Side-chain swaps in a minibinder against FlgC

The target is the flagellar basal-body rod protein FlgC from Gammaproteobacteria.

Target sequence: MSLNQIFSIAGSSATAQTIRLNAVASNLANAGSAGSTPEEAYQALKPVFTVFQDNPGPAGPLSNASVQVKVSDIQRITATNEQRQYEPDHPNADEDGYVFYPKVNLVSEMADMMSASRSYQTSIEIMTTAKKMQQRLLTLGQ

Starting binder sequence: DDEAYKELGEYFKEHRDELENLDEEKLSELISTAEKMVKFYEEEGDDELVKIWSRFLAALKMMQ

Computed backbone of the complex, before any changes:
Amino acid sequence: MSLNQIFSIAGSSATAQTIRLNAVASNLANAGSAGSTPEEAYQALKPVFTVFQDNPGPAGPLSNASVQVKVSDIQRITATNEQRQYEPDHPNADEDGYVFYPKVNLVSEMADMMSASRSYQTSIEIMTTAKKMQQRLLTLGQ
Amino acid sequence: DDEAYKELGEYFKEHRDELENLDEEKLSELISTAEKMVKFYEEEGDDELVKIWSRFLAALKMMQ
């Protein structure tokens, strides 16, 4: 296993966790964005992940030093009648007094963010440090 | 947009009891993560993600 393979695996994981965190942050930031119809409510983001092997060997799983994760799609999840609430005084209430909330489960989304945050912290620190070192190298040529 | 951040923060407070596993330490970790993400995207120039993470950060701070 080379250092380049280690950085590629760490970068792939950090990228996937960043997309996951951004989707969860958007869902949580818009959890109260109710609409007059299911389509007018905020549509929750659901990243779809694909596992692939960057450099497949004959041994397959045992040589998985090159296994990577990438986002293959970001799905938008429309509210349903299960997200309907009777709030006749709400600005977005329909003619019958109902609003539709986004299909966002706060407990699940917060747990998902806490889980992603820990695996991401080291990757963020590595990327931030590398960016700062790159910026310092550019200024040293002055 | 002040009204959107205030509504989100109040929504989080109403559901704080449902988030029984979200103690002060975990909330502080979420706030720290959100602060880092705002800074990261400010440096990248991604205004949309800065707005999303800033809205989330403000709502988290209202739960403190």
């Amino acid at each position: 296993m080379s250092l380049n393979q280690i950085f590629s695996i760490a970068g792939s994981s950090a990228t996937a966790q960043t997309i996951r965190l951004n989707a969860v942050a958007s869902n949580l930031a818009n959890a109260g964005s109710a609409g007059s119809t299911p389509e007018e409510a905020y549509q929750a983001l659901k990243p779809v992940f694909t596992v692939f092997q960057d450099n497949p060997g004959p041994a397959g799983p045992l040589s998985n030093a090159s296994v990577q994760v990438k986002v293959s799609d970001i799905q938008r999840i429309t509210a349903t009648n299960e997200q309907r609430q009777y709030e006749p005084d709400h600005p977005n209430a329909d003619e019958d007094g109902y609003v539709f909330y986004p299909k966002v489960n706060l407990v699940s989304e917060m747990a998902d963010m806490m889980s992603a945050s820990r695996s991401y912290q080291t990757s963020i620190e590595i990327m931030t440090t590398a960016k700062k070192m790159q910026q310092r190298l550019l200024t040293l040529g002055q | 947009d002040d009204e959107a951040y205030k509504e989100l923060g109040e929504y989080f407070k109403e559901h704080r009891d449902e988030l029984e596993n979200l103690d002060e330490e975990k909330l502080s970790e979420l706030i720290s993560t959100a602060e880092k993400m705002v800074k990261f995207y400010e440096e990248e120039g991604d205004d949309e993600l800065v707005k999303i993470w800033s809205r989330f950060l403000a709502a988290l701070k209202m739960m403190q």

All structures and outcomes here come from computation, and none is measured by experiment.

Candidate 1. Problem: The starting binder, our first baseline, has no reliable placement on FlgC, so its contacts are unknown. In the model, does swapping H to W at position 15, in its first helix, tighten or loosen the complex? Solution: It loosens the complex, and the baseline stays. The placement remains uncertain, so contacts cannot tell us why.

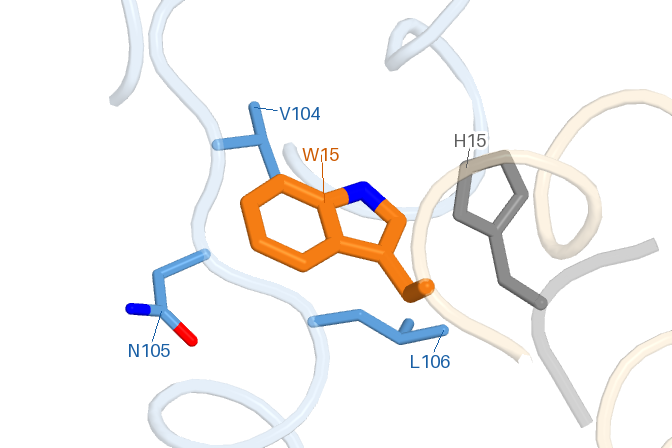
H to W at binder position 15, with the old side chain in gray, the new one in orange, and target V104, N105 and L106 in blue. These views use one predicted model apiece and draw its polar contacts as dashes; the text goes by what most predictions agree on, which may be fewer bonds.

Candidate 2. Problem: Binder M63, in the third helix, likewise has no known partner. Is the variant with M to F at position 63 predicted to bind more strongly? Solution: No, it appears to bind more weakly, and we keep M63. Trading a flexible chain for a rigid ring here still yields no dependable pose.

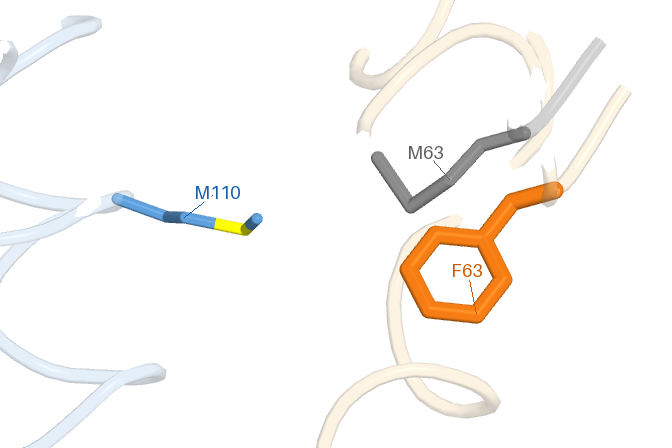
M to F at binder position 63, shown with target M110.

Candidate 3. Problem: Take E to K at position 29, in the binder's second helix, with R to K at position 55, in its third. Neither old residue has established contacts. What is the predicted consequence? Solution: Binding becomes weaker, and both swaps are dropped. One reverses a charge and the other preserves one, but without a settled pose or separate tests we cannot blame either.

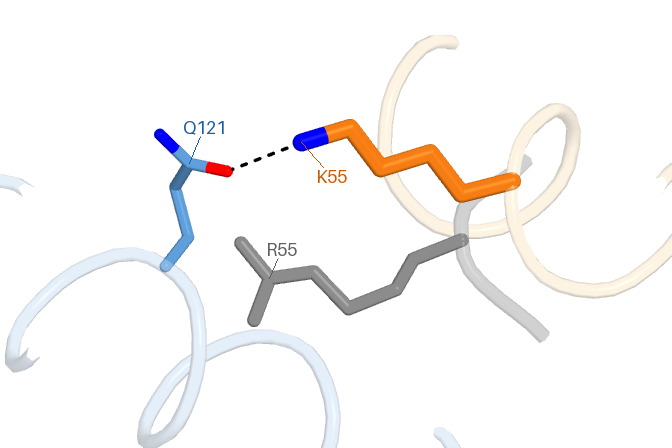
R to K at binder position 55, with target Q121 and the old binder overlaid on the new pose.

Candidate 4. Problem: Again we have no contacts to guide us. In what direction, if any, would F to I at position 12, in the first helix, plus R to E at position 55 move predicted binding? Solution: Downward, so the baseline stands. The binder loses a ring and reverses a charge, but its position is too uncertain to support an explanation.

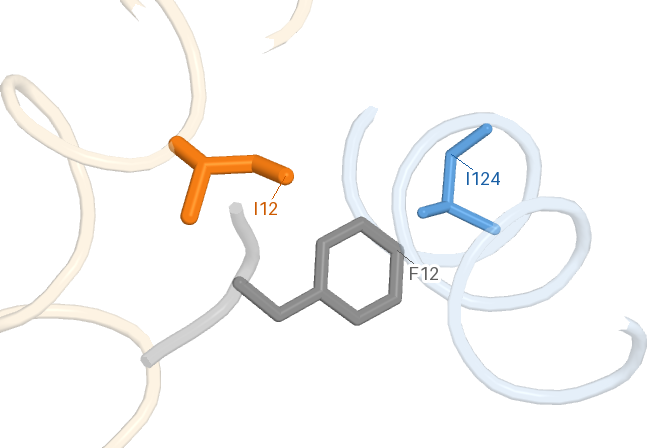
F to I at binder position 12, with target I124 and the old binder overlaid on the new pose.

Candidate 5. Problem: Binder L19 lies in the loop between the first two helices, with no defined partner. What is the model's verdict on L to F at position 19? Solution: Highly beneficial, and this becomes the baseline. The binder now takes a well-defined pose, with F19 against target L106, V107 and M110. The broad ring probably covers this hydrophobic patch more fully than leucine can, giving the binder an anchor.

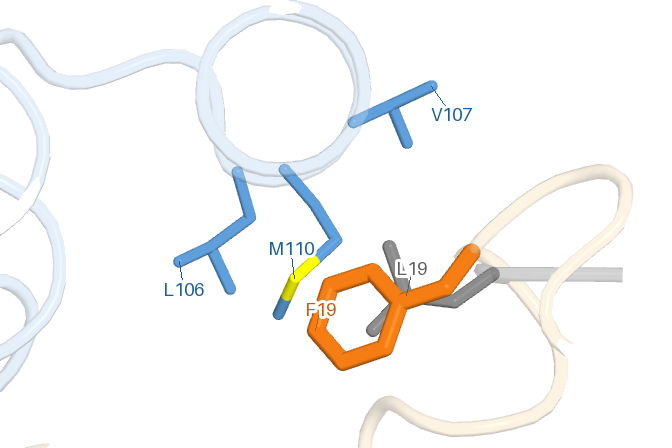
L to F at binder position 19, shown with target L106, V107 and M110.

Candidate 6. Problem: Binder D1 makes no lasting contact, while F56, in the third helix, rests on target L28 and M113. Do D to S at position 1 and F to V at position 56 tighten or loosen the modelled complex? Solution: They tighten it, and both carry forward. S1 stays free, and V56 meets target A25, L28 and A29. The pose shifts, bringing binder L8, F12 and L30 onto target L28, L106 and M110 respectively, while binder I52 leaves target S26. The smaller valine may let the helices settle closer, though neither swap is tested alone.

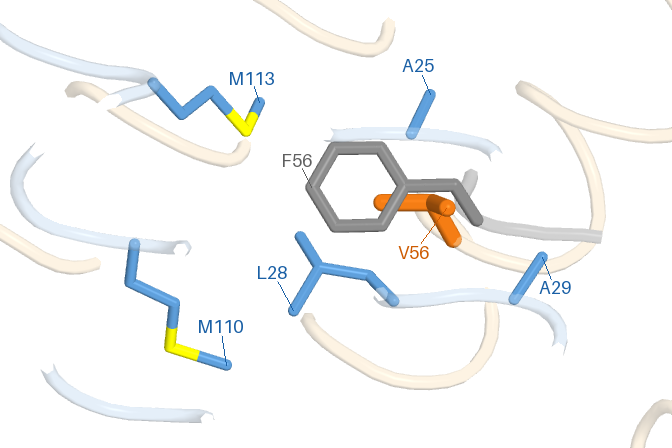
F to V at binder position 56, shown with target A25, L28, A29, M110 and M113.

Candidate 7. Problem: In the binder's second helix, T33 touches target M113 and hydrogen-bonds to S117. In its third, W53 lies against target L21, A25 and M113 and hydrogen-bonds to N22. Is stronger binding predicted for T to L at position 33 with W to E at position 53? Solution: No, it appears far weaker, and we keep neither. The binder no longer docks reliably. Replacing a large ring with a charge beside nonpolar residues is a plausible cause, but the swaps come together.

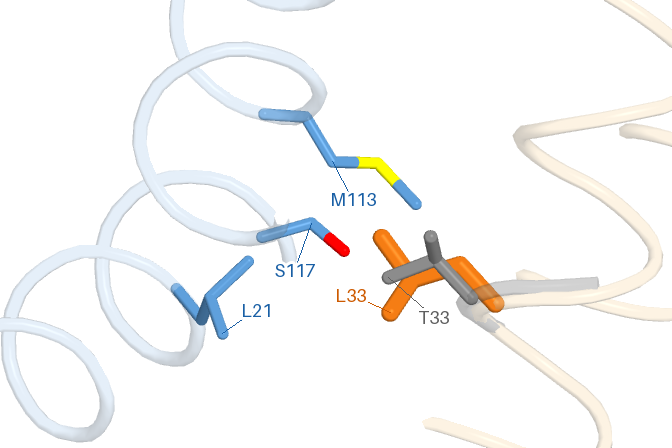
T to L at binder position 33, with target L21, M113 and S117 and the variant overlaid on the earlier pose.

Candidate 8. Problem: Binder F12 now spans target L28, L106 and M110. What consequence does F to S at position 12 have for predicted binding? Solution: It becomes weaker, so F12 stays. Serine only grazes target L106 and M110. Binder L8 and V56 lose target A29, and binder H15 loses target L106, although binder M63 gains target M110. A small polar group likely leaves this hydrophobic space underfilled.

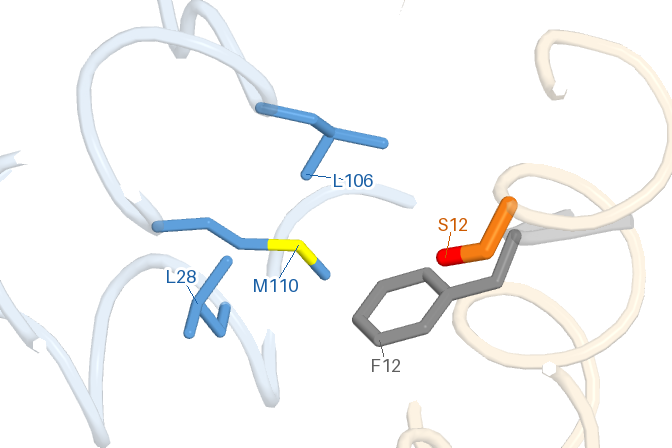
F to S at binder position 12, shown with target L28, L106 and M110.

Candidate 9. Problem: Binder L8, in the first helix, touches target L28 and A29, and binder L49, in the third, touches target N22. Which way, if any, would L to E at position 8 and L to K at position 49 move predicted binding? Solution: It stays about level, and the baseline is retained. E8 keeps target A29, and K49 keeps target N22. Binder Y11 gains target G32 and Y101, while binder V56 and L60 lose target A29 and M110 respectively. Perhaps these sites let the charged tips reach water.

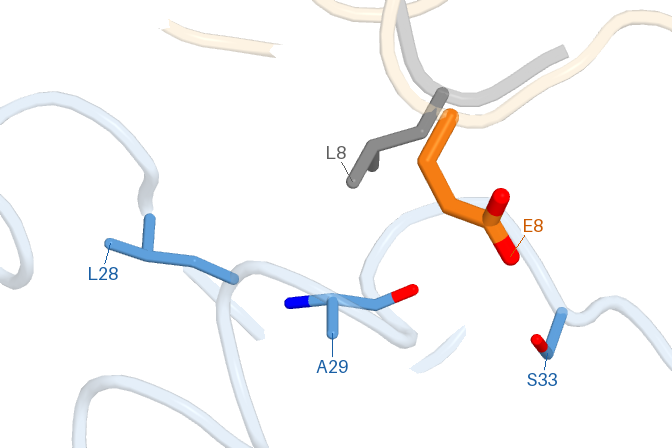
L to E at binder position 8, shown with target L28, A29 and S33.

Candidate 10. Problem: In the binder's second helix, A34 brushes target M113 and M37 rests on target L21. What is the computed verdict on A to V at position 34 with M to I at position 37? Solution: Roughly neutral, so neither is adopted. V34 has no steady partner, and I37 meets target Y120. Binder T33 trades its hydrogen bond from target S117 to Q121. Binder L22 and V56 gain packing as L30 and T33 lose some, so the changes may cancel.

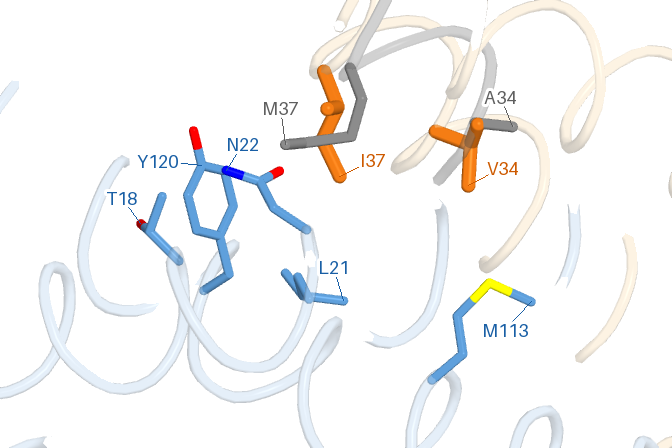
M to I at binder position 37 and A to V at position 34, shown with target T18, L21, N22, M113 and Y120.

Candidate 11. Problem: Binder E18, ending the first helix, hardly reaches target V107. Binder Y41, in the second, lies against target N22 and hydrogen-bonds to it. Do E to M at position 18 and Y to L at position 41 tighten or loosen the modelled complex? Solution: They loosen it, and both are dropped. M18 still only skims target V107, while L41 loses the hydrogen bond and most of the contact with target N22. That loss is the likelier cause, though it is not isolated.

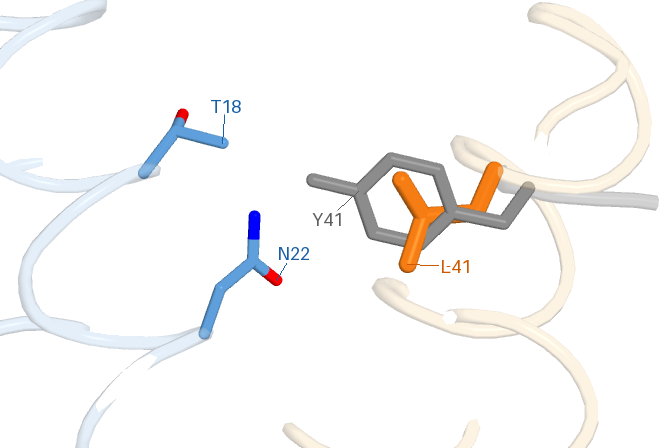
Y to L at binder position 41, shown with target T18 and N22.

Candidate 12. Problem: Binder T33 touches target M113 and hydrogen-bonds to S117, while binder R55 just brushes target A29. Is the variant with T to L at position 33 and R to K at position 55 predicted to bind more strongly? Solution: Yes, it appears to bind far more strongly, and it becomes the baseline. L33 nestles against target L21, S117 and Y120, and K55 rests on target A29. In a shifted pose, binder L22, I52 and L60 gain target M114, S26 and M113 respectively, while the first helix gives up some contacts. Leucine's nonpolar reach may outweigh the lost hydrogen bond, although K55 could share the credit. The result also points toward glutamate as the trouble in candidate 7.

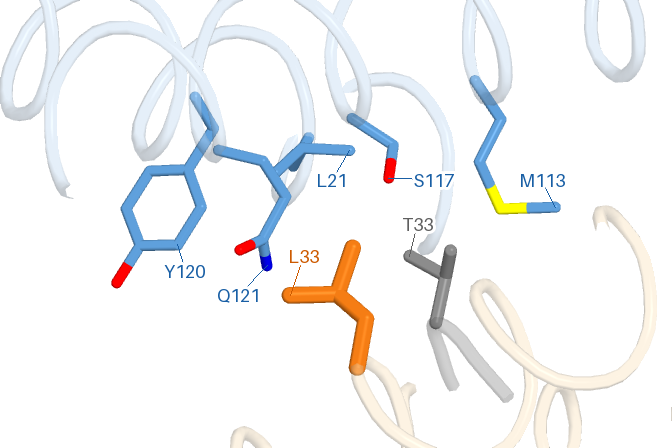
T to L at binder position 33, shown with target L21, M113, S117, Y120 and Q121.

Candidate 13. Problem: Binder Y11, in the first helix, leans on target L106. What does Y to K at position 11 do to predicted binding? Solution: Essentially nothing, and Y11 stays. K11 also lies against target L106, so its carbon chain probably substitutes for the ring. Binder E18 gains target V107, while binder L60 loses target M113.

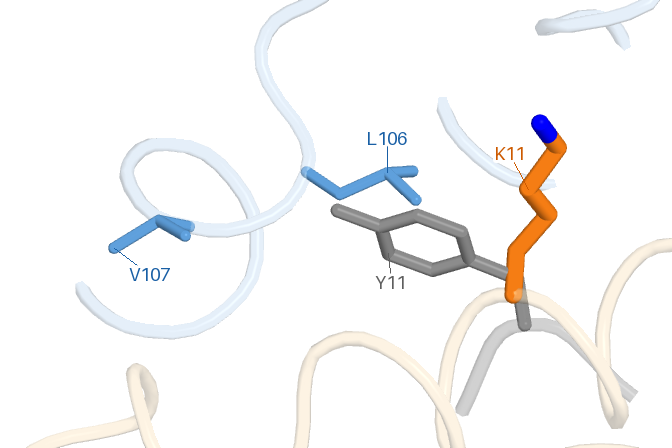
Y to K at binder position 11, shown with target L106 and V107.

Candidate 14. Problem: Binder L33 contacts target L21, S117 and Y120. In what direction, if any, would L to A at position 33 move predicted binding? Solution: Downward, so we keep L33. Alanine scarcely reaches target M113 and S117. The pose shifts, adding first-helix contacts but undoing those that binder L22, I52 and L60 gain in candidate 12. Since K55 is unchanged, this suggests that leucine's bulk itself matters.

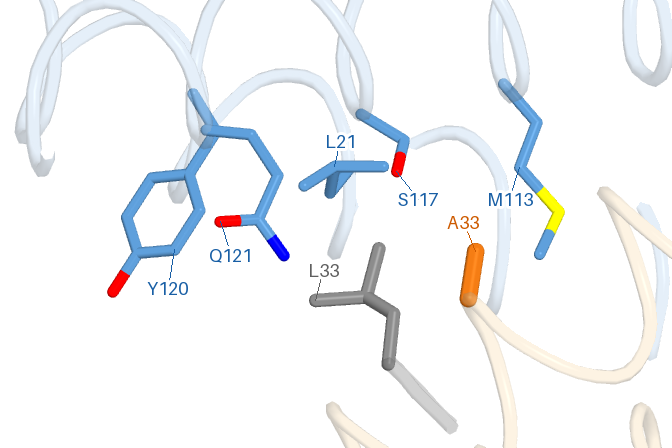
L to A at binder position 33, shown with target L21, M113, S117, Y120 and Q121.

Candidate 15. Problem: Binder K26, in the second helix, touches target M114 near the similarly charged R118. Binder W53 covers target L21 and A25 and hydrogen-bonds to N22. What is the model's verdict on K to D at position 26 with W to Y at position 53? Solution: Strongly detrimental, and neither is kept. D26 still touches target M114. Y53 contacts target N22 and A25 and hydrogen-bonds to N22 and the backbone of L21 and N22. However, it no longer packs against target L21, and binder L60 leaves target M113. Lost hydrophobic cover may outweigh the added hydrogen bonds and relieved repulsion, but aspartate could also contribute.

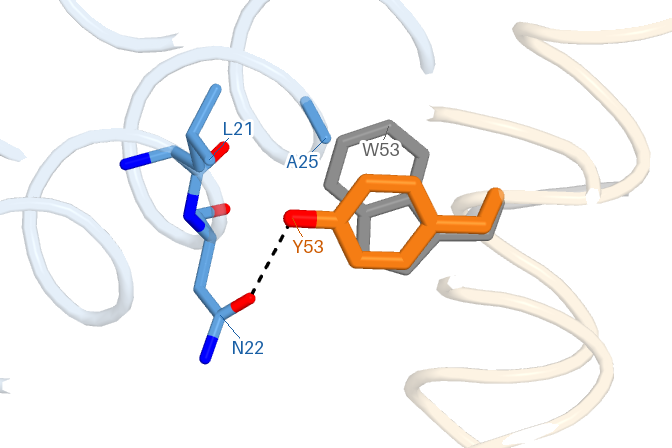
W to Y at binder position 53, shown with target L21, N22 and A25.

Candidate 16. Problem: Binder F19 now reaches from its loop to target V107 and M110. Does F to Y at position 19 tighten or loosen the modelled complex? Solution: It loosens it, so F19 stays. Tyrosine touches the same residues, leaving the result unexplained by contacts. Its hydroxyl may be costly to place against a nonpolar patch.

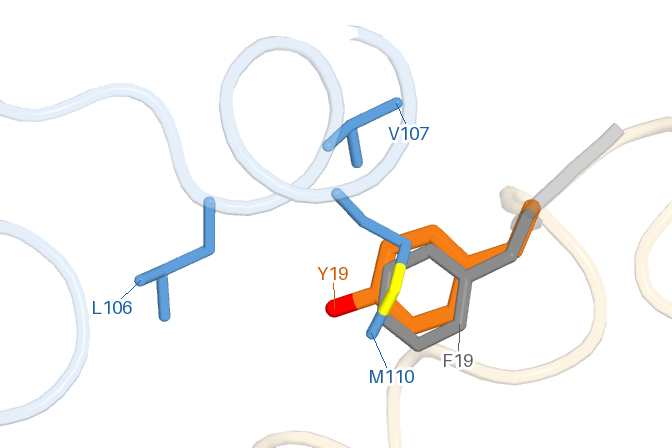
F to Y at binder position 19, shown with target L106, V107 and M110.

The best design overall is candidate 12, which has a confidently modelled interface and is predicted to bind far better than the start. It carries D to S at position 1, L to F at position 19, T to L at position 33, R to K at position 55 and F to V at position 56.

Final binder sequence: SDEAYKELGEYFKEHRDEFENLDEEKLSELISLAEKMVKFYEEEGDDELVKIWSKVLAALKMMQ

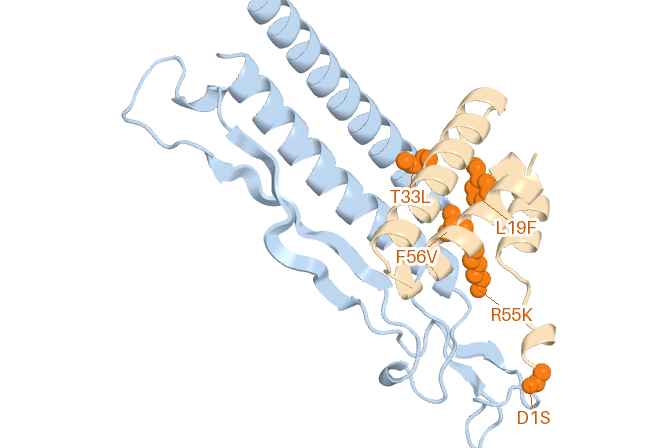
The whole final complex, with the target in pale blue, the binder in pale orange, and side chains that differ from the start as orange spheres.

What, then, does FlgC want from a binder? The predictions favor hydrophobic side chains sized to each site. Single swaps give the clearest support to binder F19 against target V107 and M110, binder F12 against target L28 and M110, and binder L33 against target L21, S117 and Y120.

Paired swaps suggest, less firmly, that the predictions favor tryptophan at binder position 53 over target L21 and A25, tyrosine at 41 to hydrogen-bond with target N22, and a compact valine at 56 beside target A25. Binder K55 lies against target A29, but its own contribution is unknown. Binder positions 8, 11 and 49 tolerate the charged residues tried, without gain.

The predictions argue against shrinking binder positions 12 or 33 or adding a hydroxyl at 19, and probably against replacing W53 or Y41. Extra hydrogen bonds and better-matched charges do not ensure stronger predicted binding when nonpolar packing is lost along the way.